# Side-chain swaps in a minibinder against an Acinetobacter lipoprotein

The target is the peptidoglycan-associated lipoprotein of an unclassified Acinetobacter.

Target sequence: MKLVQWFILPLLATSLVMTGCASRKPTSNTTTSDLAAGNTTLSVNTQGLSEDAALNAQNLAGASAKGVTEANKAYLAKRVVYFGFDSSDLSNEDYQTLQAHAQYLMANANSRVALTGHTDERGTREYNMALGERRAKAVESFLVSNGVNPNQLEAVSYGKEMPINPGHNESAWQENRRVEINYEAVPPLLK

Starting binder: DEDEAWEELYALIKELKELEEILRALNESGSENGEAAAIVYGELREVRKEYRKFLREEFREERQ

Computed backbone of the complex, before any changes:
Amino acid sequence: MKLVQWFILPLLATSLVMTGCASRKPTSNTTTSDLAAGNTTLSVNTQGLSEDAALNAQNLAGASAKGVTEANKAYLAKRVVYFGFDSSDLSNEDYQTLQAHAQYLMANANSRVALTGHTDERGTREYNMALGERRAKAVESFLVSNGVNPNQLEAVSYGKEMPINPGHNESAWQENRRVEINYEAVPPLLK
Amino acid sequence: DEDEAWEELYALIKELKELEEILRALNESGSENGEAAAIVYGELREVRKEYRKFLREEFREERQ
Repeated sequence: MKLVQWFILPLLATSLVMTGCASRKPTSNTTTSDLAAGNTTLSVNTQGLSEDAALNAQNLAGASAKGVTEANKAYLAKRVVYFGFDSSDLSNEDYQTLQAHAQYLMANANSRVALTGHTDERGTREYNMALGERRAKAVESFLVSNGVNPNQLEAVSYGKEMPINPGHNESAWQENRRVEINYEAVPPLLK
Repeated sequence: DEDEAWEELYALIKELKELEEILRALNESGSENGEAAAIVYGELREVRKEYRKFLREEFREERQ
């Protein structure tokens, strides 16, 4: 029974197992009992927290069907847009995908998306960090121009450091030239 | 040191990817994990701020 206390969430527990009990407070005052299943009653207790903390606890939970239609489900399921070599230009197919995500994001003000920019392996790390940033910003700019609140978006570049396909051919490079649409709160409920 | 800077960059990206995967799993596991997801999202945002600061300090200033 105690052997299985290791699971995905112990990352909090392992960082808090540090000795130094007088040196600093944990970043969370959360106890094991607070993380236990009784946390639905803690939503009432969030009234004593700052508005930002209460917002994070209440508004980041769960997927939403709001703004999801039969017509846009297929586009909302697409979480990647692709680019040509050395390009940050969006295609017409990308417009349909991004318009669907823009509609969902406008309907769900508490939804949060990270736009992660990626390149293929060719060129320097520095060059590819900048190119990945330009790609992520192009997608961000498209979403904002379609009415999405910028506070819902975060553009970040990983350059060439996180390839989806490690191959050394055009097929692999095409897959790596991408921006990922990563919902970090309130993803579309497509079920 | 350029090699040391790149090693630190890669370590930050790896940490971001790990947090992203955990957050995805929590969001997919249902609303009962909402508080845990919010905590992980907060940590992800803090690490992302450090990452952006590192990029500004190592790539833009060193270009001069």

All structures and binding effects described here come from computational prediction, not from experiment.

## The binder's helices near target L60 and E184

The first variant swaps A to I at position 37 in the binder's second helix, where alanine has no lasting target contact. The result is a predicted gain, and this variant becomes the incumbent, the design to beat. I37 grazes target L60 and E184, and in the shifted pose binder Y10 reaches target E161. The larger nonpolar side chain may help seat the helix.

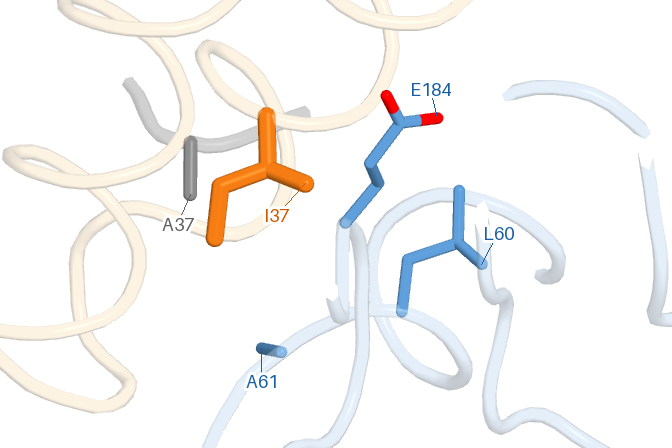
A to I at position 37, with the old side chain in gray, the new one in orange, and target L60, A61 and E184 in blue. Only one of the repeated predictions is pictured each time, with dashes for its possible hydrogen bonds; the text follows the consensus of the predictions, so the two can differ.

Next comes S to K at position 29, a first-helix site that is clear of the target. The swap is predicted to be harmless but is not kept. Lysine finds no partner either, so it probably faces solvent.

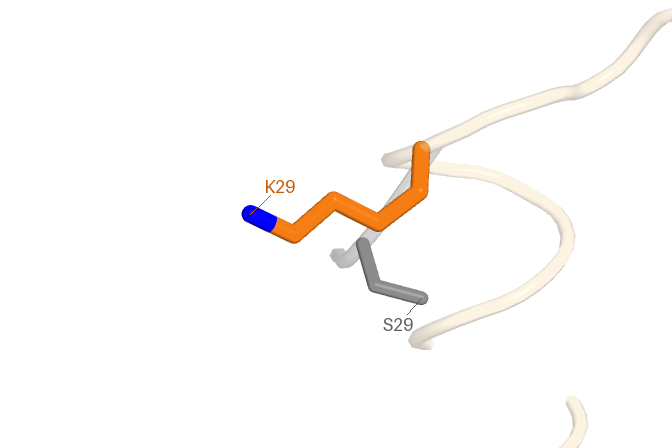
S to K at position 29, with no target residue near enough to draw.

One variant combines I to R at position 22, N to F at position 27 and L to Y at position 55. Beforehand, I22 has no steady partner, N27 hydrogen-bonds to the backbone of target E184 and touches P187, and L55 brushes target M129. The set is predicted to stabilize the complex and becomes the incumbent. R22 lies against target L42, F27 trades the hydrogen bond for packing with target A61, E184, A185 and P187, and Y55 rests on M129. Broader nonpolar contact plausibly helps, although no single swap can be credited.

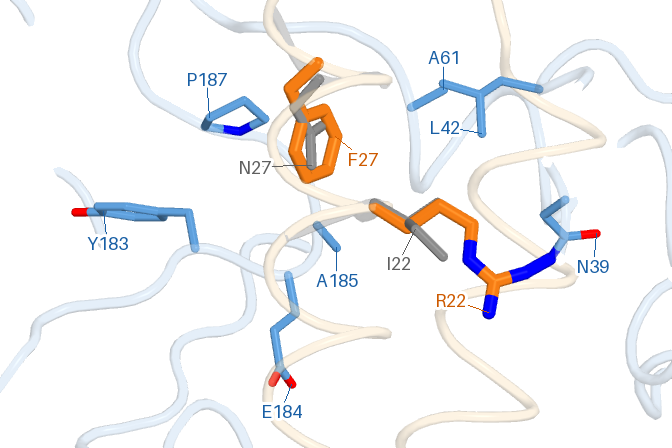
N to F at position 27 and I to R at position 22 near target L42, A61, E184, A185 and P187, with the old binder laid onto the new pose.

Swapping Y to E at position 41 replaces a ring that lies against target L60 and E184. The calculation disfavors this variant, and the incumbent stays. E41 holds no steady contact, and the binder adopts a different pose. A likely cause is repulsion between the new carboxylate and target E184.

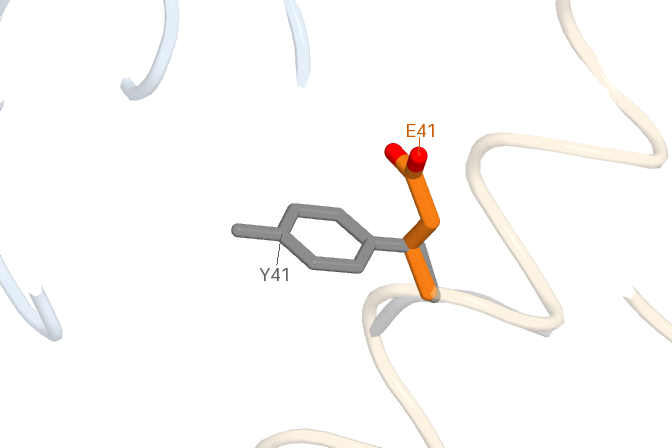
Y to E at position 41, with the old binder laid onto the new pose and no target residue within drawing range.

Binder A36 touches target V44, and the next swap is A to E at position 36. Predicted binding is essentially unchanged, so the swap is set aside. Glutamate loses the V44 contact, which evidently contributes little.

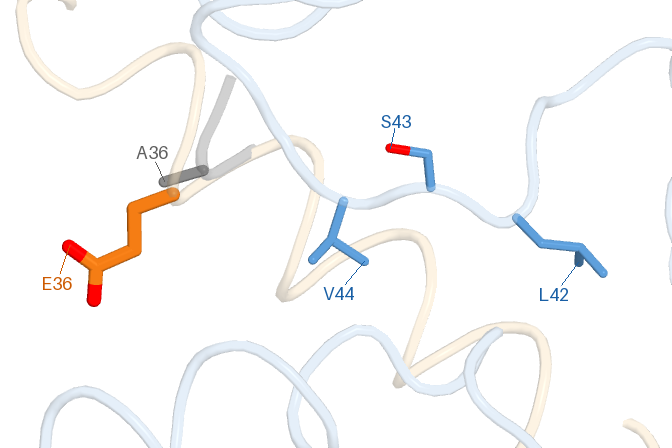
A to E at position 36, beside target L42, S43 and V44.

## The target's M162 patch and binder position 41

I to M at position 13 is tried with S to K at position 29 and A to E at position 36. I13 nestles against target Y158, E161 and M162, S29 is free, and A36 meets target V44. The calculation has no clear preference, and the incumbent stands. M13 keeps Y158 and E161 but exchanges M162 for target M129, while K29 and E36 engage nothing. Binder Y10 and K14 also leave M162, suggesting that this patch accepts more than one packing arrangement.

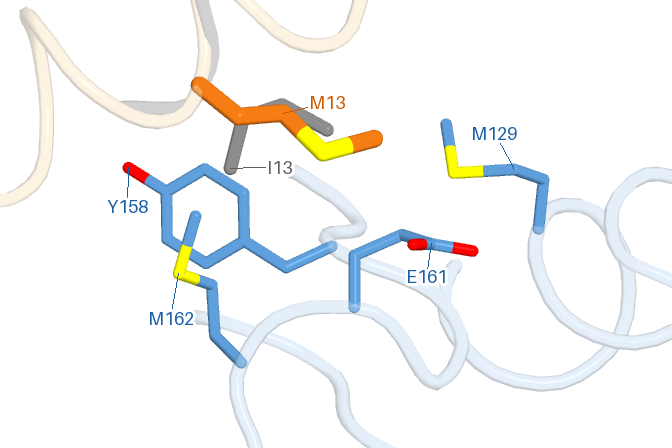
I to M at position 13 among target M129, Y158, E161 and M162, with the old binder laid onto the new pose.

Near the binder's N terminus, D to E at position 3 lengthens an acid that has no regular partner. The predicted effect is neutral, and aspartate stays. E3 is similarly unengaged, as might be expected when the charge is preserved.

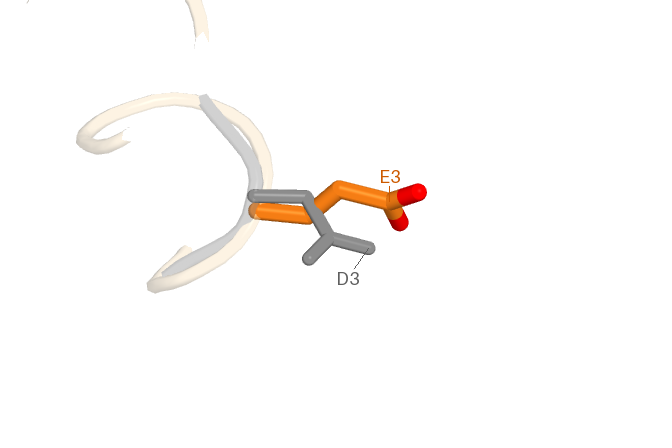
D to E at position 3, with no target residue close enough to show.

Another variant swaps Y to Q at position 41, again replacing the ring against target L60 and E184. It is predicted to be harmless, though it does not displace the incumbent. Q41 hydrogen-bonds to target N56 and the E184 backbone, and binder D3 gains a salt bridge with target R125. The ring thus seems dispensable when a neutral amide supplies other contacts, which supports charge as the problem with glutamate.

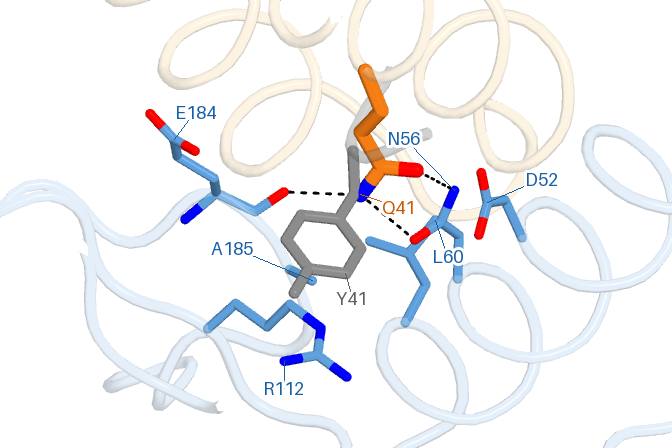
Y to Q at position 41, with target N56, L60, R112 and E184 among the residues drawn.

Y to Q at position 41 then joins E to R at position 2 and N to A at position 33. In the incumbent, Y41 touches target L60 and E184, E2 sits near the like-charged target E126, and the loop residue N33 has no partner. The outcome is a large predicted loss, and the variant is dropped. The pose is different, with Q41 touching E184 and bonding to its backbone, and neither R2 nor A33 in steady contact. Since Q41 alone is tolerated, the other swaps or the combination are probably responsible, but the contacts do not reveal how.

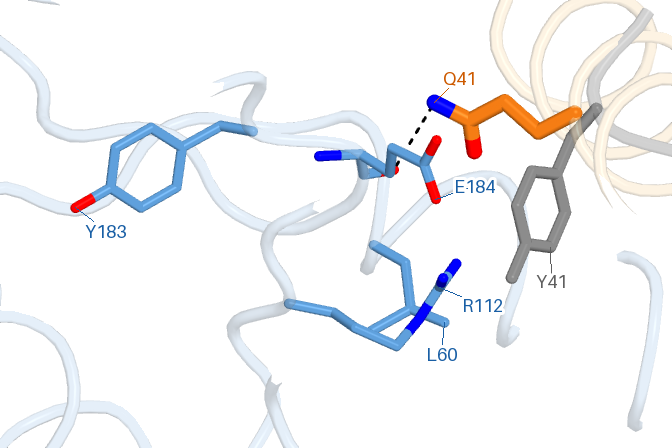
Y to Q at position 41 in the triple variant, near target L60, R112, Y183 and E184.

## Along the binder's first helix

E to D at position 8 shortens a side chain with no persistent target contact. The calculation is indifferent, and the incumbent is retained. D8 also lacks a partner. Binder R60 loses its salt bridge with target E133 as the pose shifts, so that pairing appears nonessential.

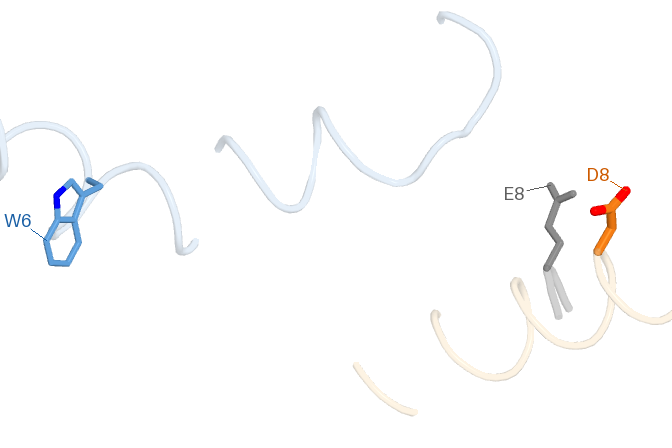
E to D at position 8, with target W6 drawn.

The following variant carries L to M at position 16, A to E at position 25 and S to K at position 29. L16 leans on target Y158, A25 just reaches target L42, and S29 touches neither. There is no clear predicted gain or loss, and nothing is carried forward. M16 preserves the Y158 contact, presumably because methionine resembles leucine in size and hydrophobicity, while E25 and K29 remain unpaired.

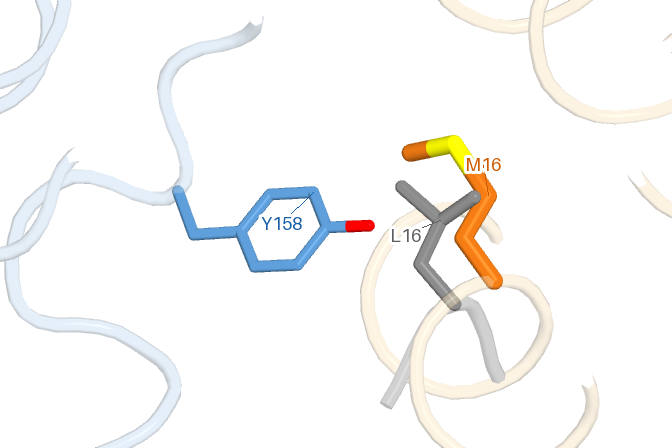
L to M at position 16, against target Y158.

I to M at position 13 and S to K at position 29 return alongside A to L at position 38. I13 contacts target Y158, E161 and M162, S29 contacts nothing, and A38 touches target A57. Predicted stability stays about level, leaving the incumbent in place. M13 again moves from M162 to M129, K29 stays free, and L38 meets target L60 instead of A57. The nonpolar contacts seem to be redistributed rather than improved.

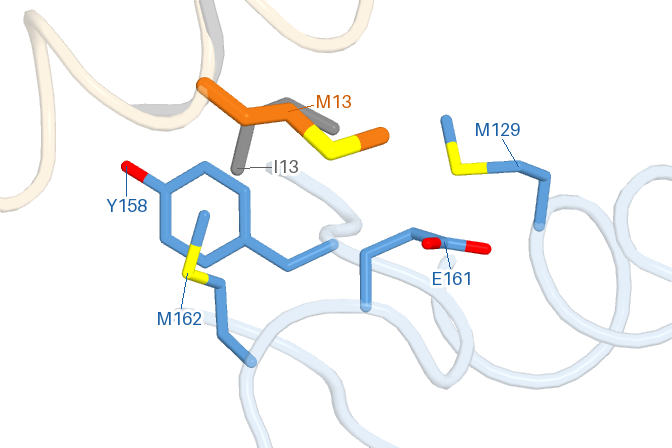
I to M at position 13 in this variant, with target M129, Y158, E161 and M162 and the old binder laid onto the new pose.

Y to K at position 10 removes a ring that spans target E161 and M162. This swap is predicted to be harmless and is not adopted. K10 retains only E161, but binder W6 also reaches that residue, and binder D3 pairs with target R125. These additions may offset the lost packing.

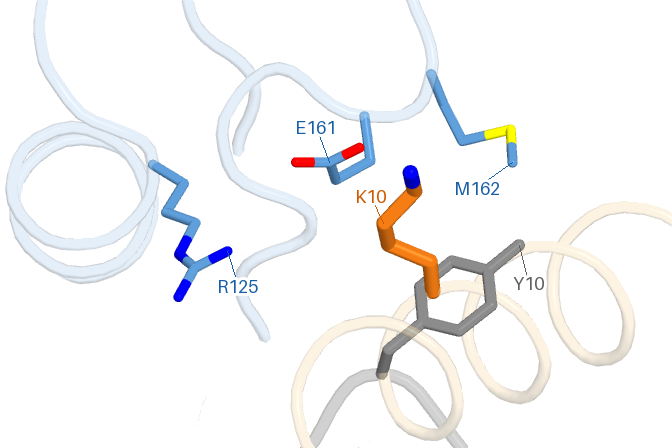
Y to K at position 10, near target R125, E161 and M162.

Binder L23 rests against target E184, and the next variant swaps L to M at position 23. The calculation rates it much like the incumbent, which remains. M23 keeps the contact, suggesting that either nonpolar chain can cover the glutamate's methylene groups.

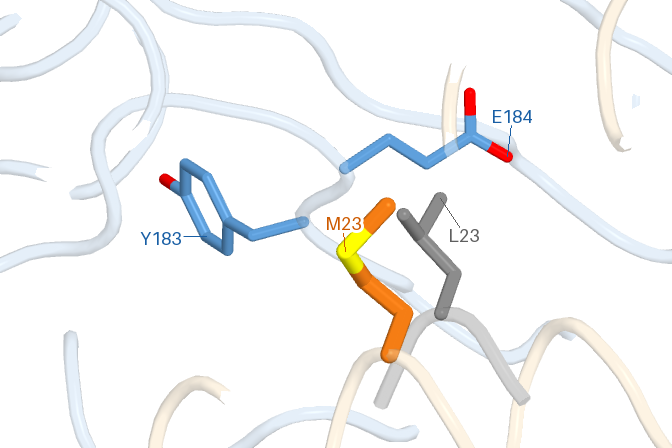
L to M at position 23, beside target Y183 and E184.

## The margins of the interface

A further variant combines E to M at position 8, E to P at position 43 and E to M at position 50. None of these glutamates has a steady target contact. The set is predicted to be very harmful and is discarded. No reliable pose emerges, so new contacts cannot be assigned. Proline lacks the backbone NH needed for helical hydrogen bonding and may disrupt the second helix, but the two methionines could also contribute.

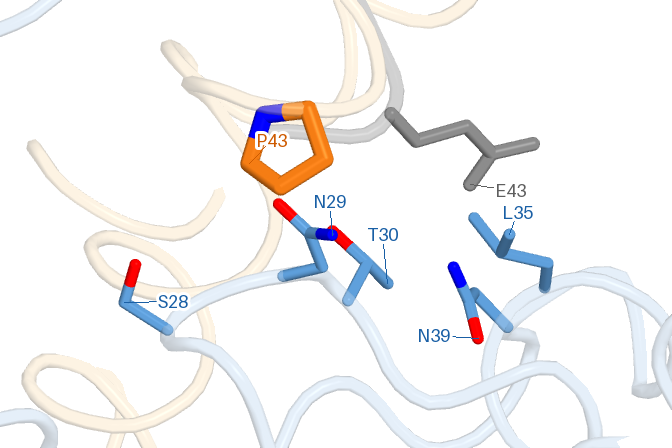
E to P at position 43, with the variant laid onto the earlier design's pose near target S28, N29, T30, L35 and N39.

S to K at position 29 is tried alone on the current incumbent, where serine still has no partner. The prediction barely changes, and serine is kept. K29 again makes no lasting contact, consistent with an exposed site.

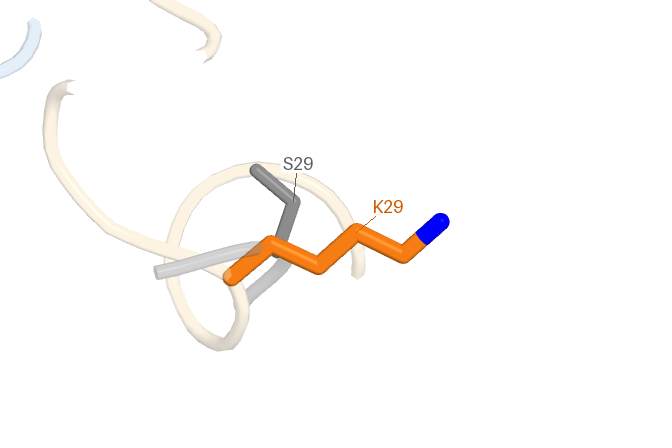
S to K at position 29 on the current incumbent, with no target residue near enough to appear.

R to G at position 24 removes a side chain that hydrogen-bonds to target N182. The calculation neither favors nor disfavors it, and the incumbent holds. G24 makes no contact, and binder F27 slips off target A61. The hydrogen bond probably adds little, perhaps because water competes for it.

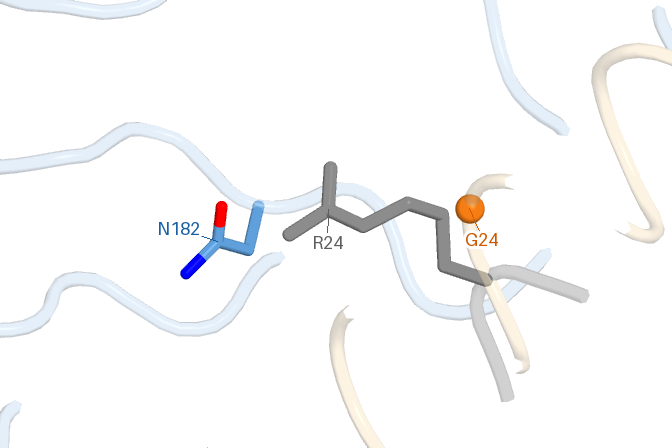
R to G at position 24, beside target N182.

## The whole interface

The best design carries R22, F27, I37 and Y55. It shows a large predicted gain over the start, and its interface is modelled with confidence.

Final binder: DEDEAWEELYALIKELKELEERLRALFESGSENGEAIAIVYGELREVRKEYRKFYREEFREERQ

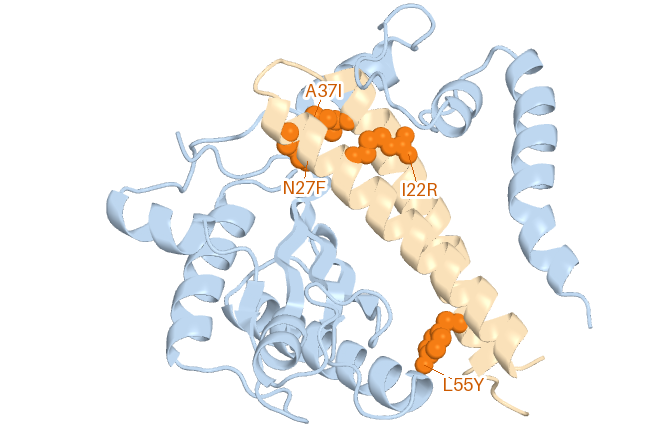
The final complex, with the target in pale blue, the binder in pale orange and the side chains that differ from the start as orange spheres.

The predictions favor added nonpolar contact around target L60, A61 and E184. Isoleucine at binder position 37, which finally rests on target A61, is the only swap with an isolated predicted benefit. F27 against target A185 and P187, R22 against L42 and Y55 against M129 are favored as a group.

The rest of the modelled interface uses aromatic or aliphatic side chains at binder positions 6, 9, 13, 16 and 51 to cover target M129, Y158 and M162. Binder R48 and R52 form salt bridges with target E154, R48 also pairs with E184, and binder E20 hydrogen-bonds to Y158. Of these binder positions, only 13 and 16 are varied, and both accept methionine, as does 23.

Position 41 suits a neutral side chain, either tyrosine or glutamine, whereas positions 3, 10, 24, 29 and 36 tolerate the swaps tried without predicted benefit. The calculations argue against an acid at position 41 and, less directly, against proline within the second helix or changing positions 2, 33 and 41 together.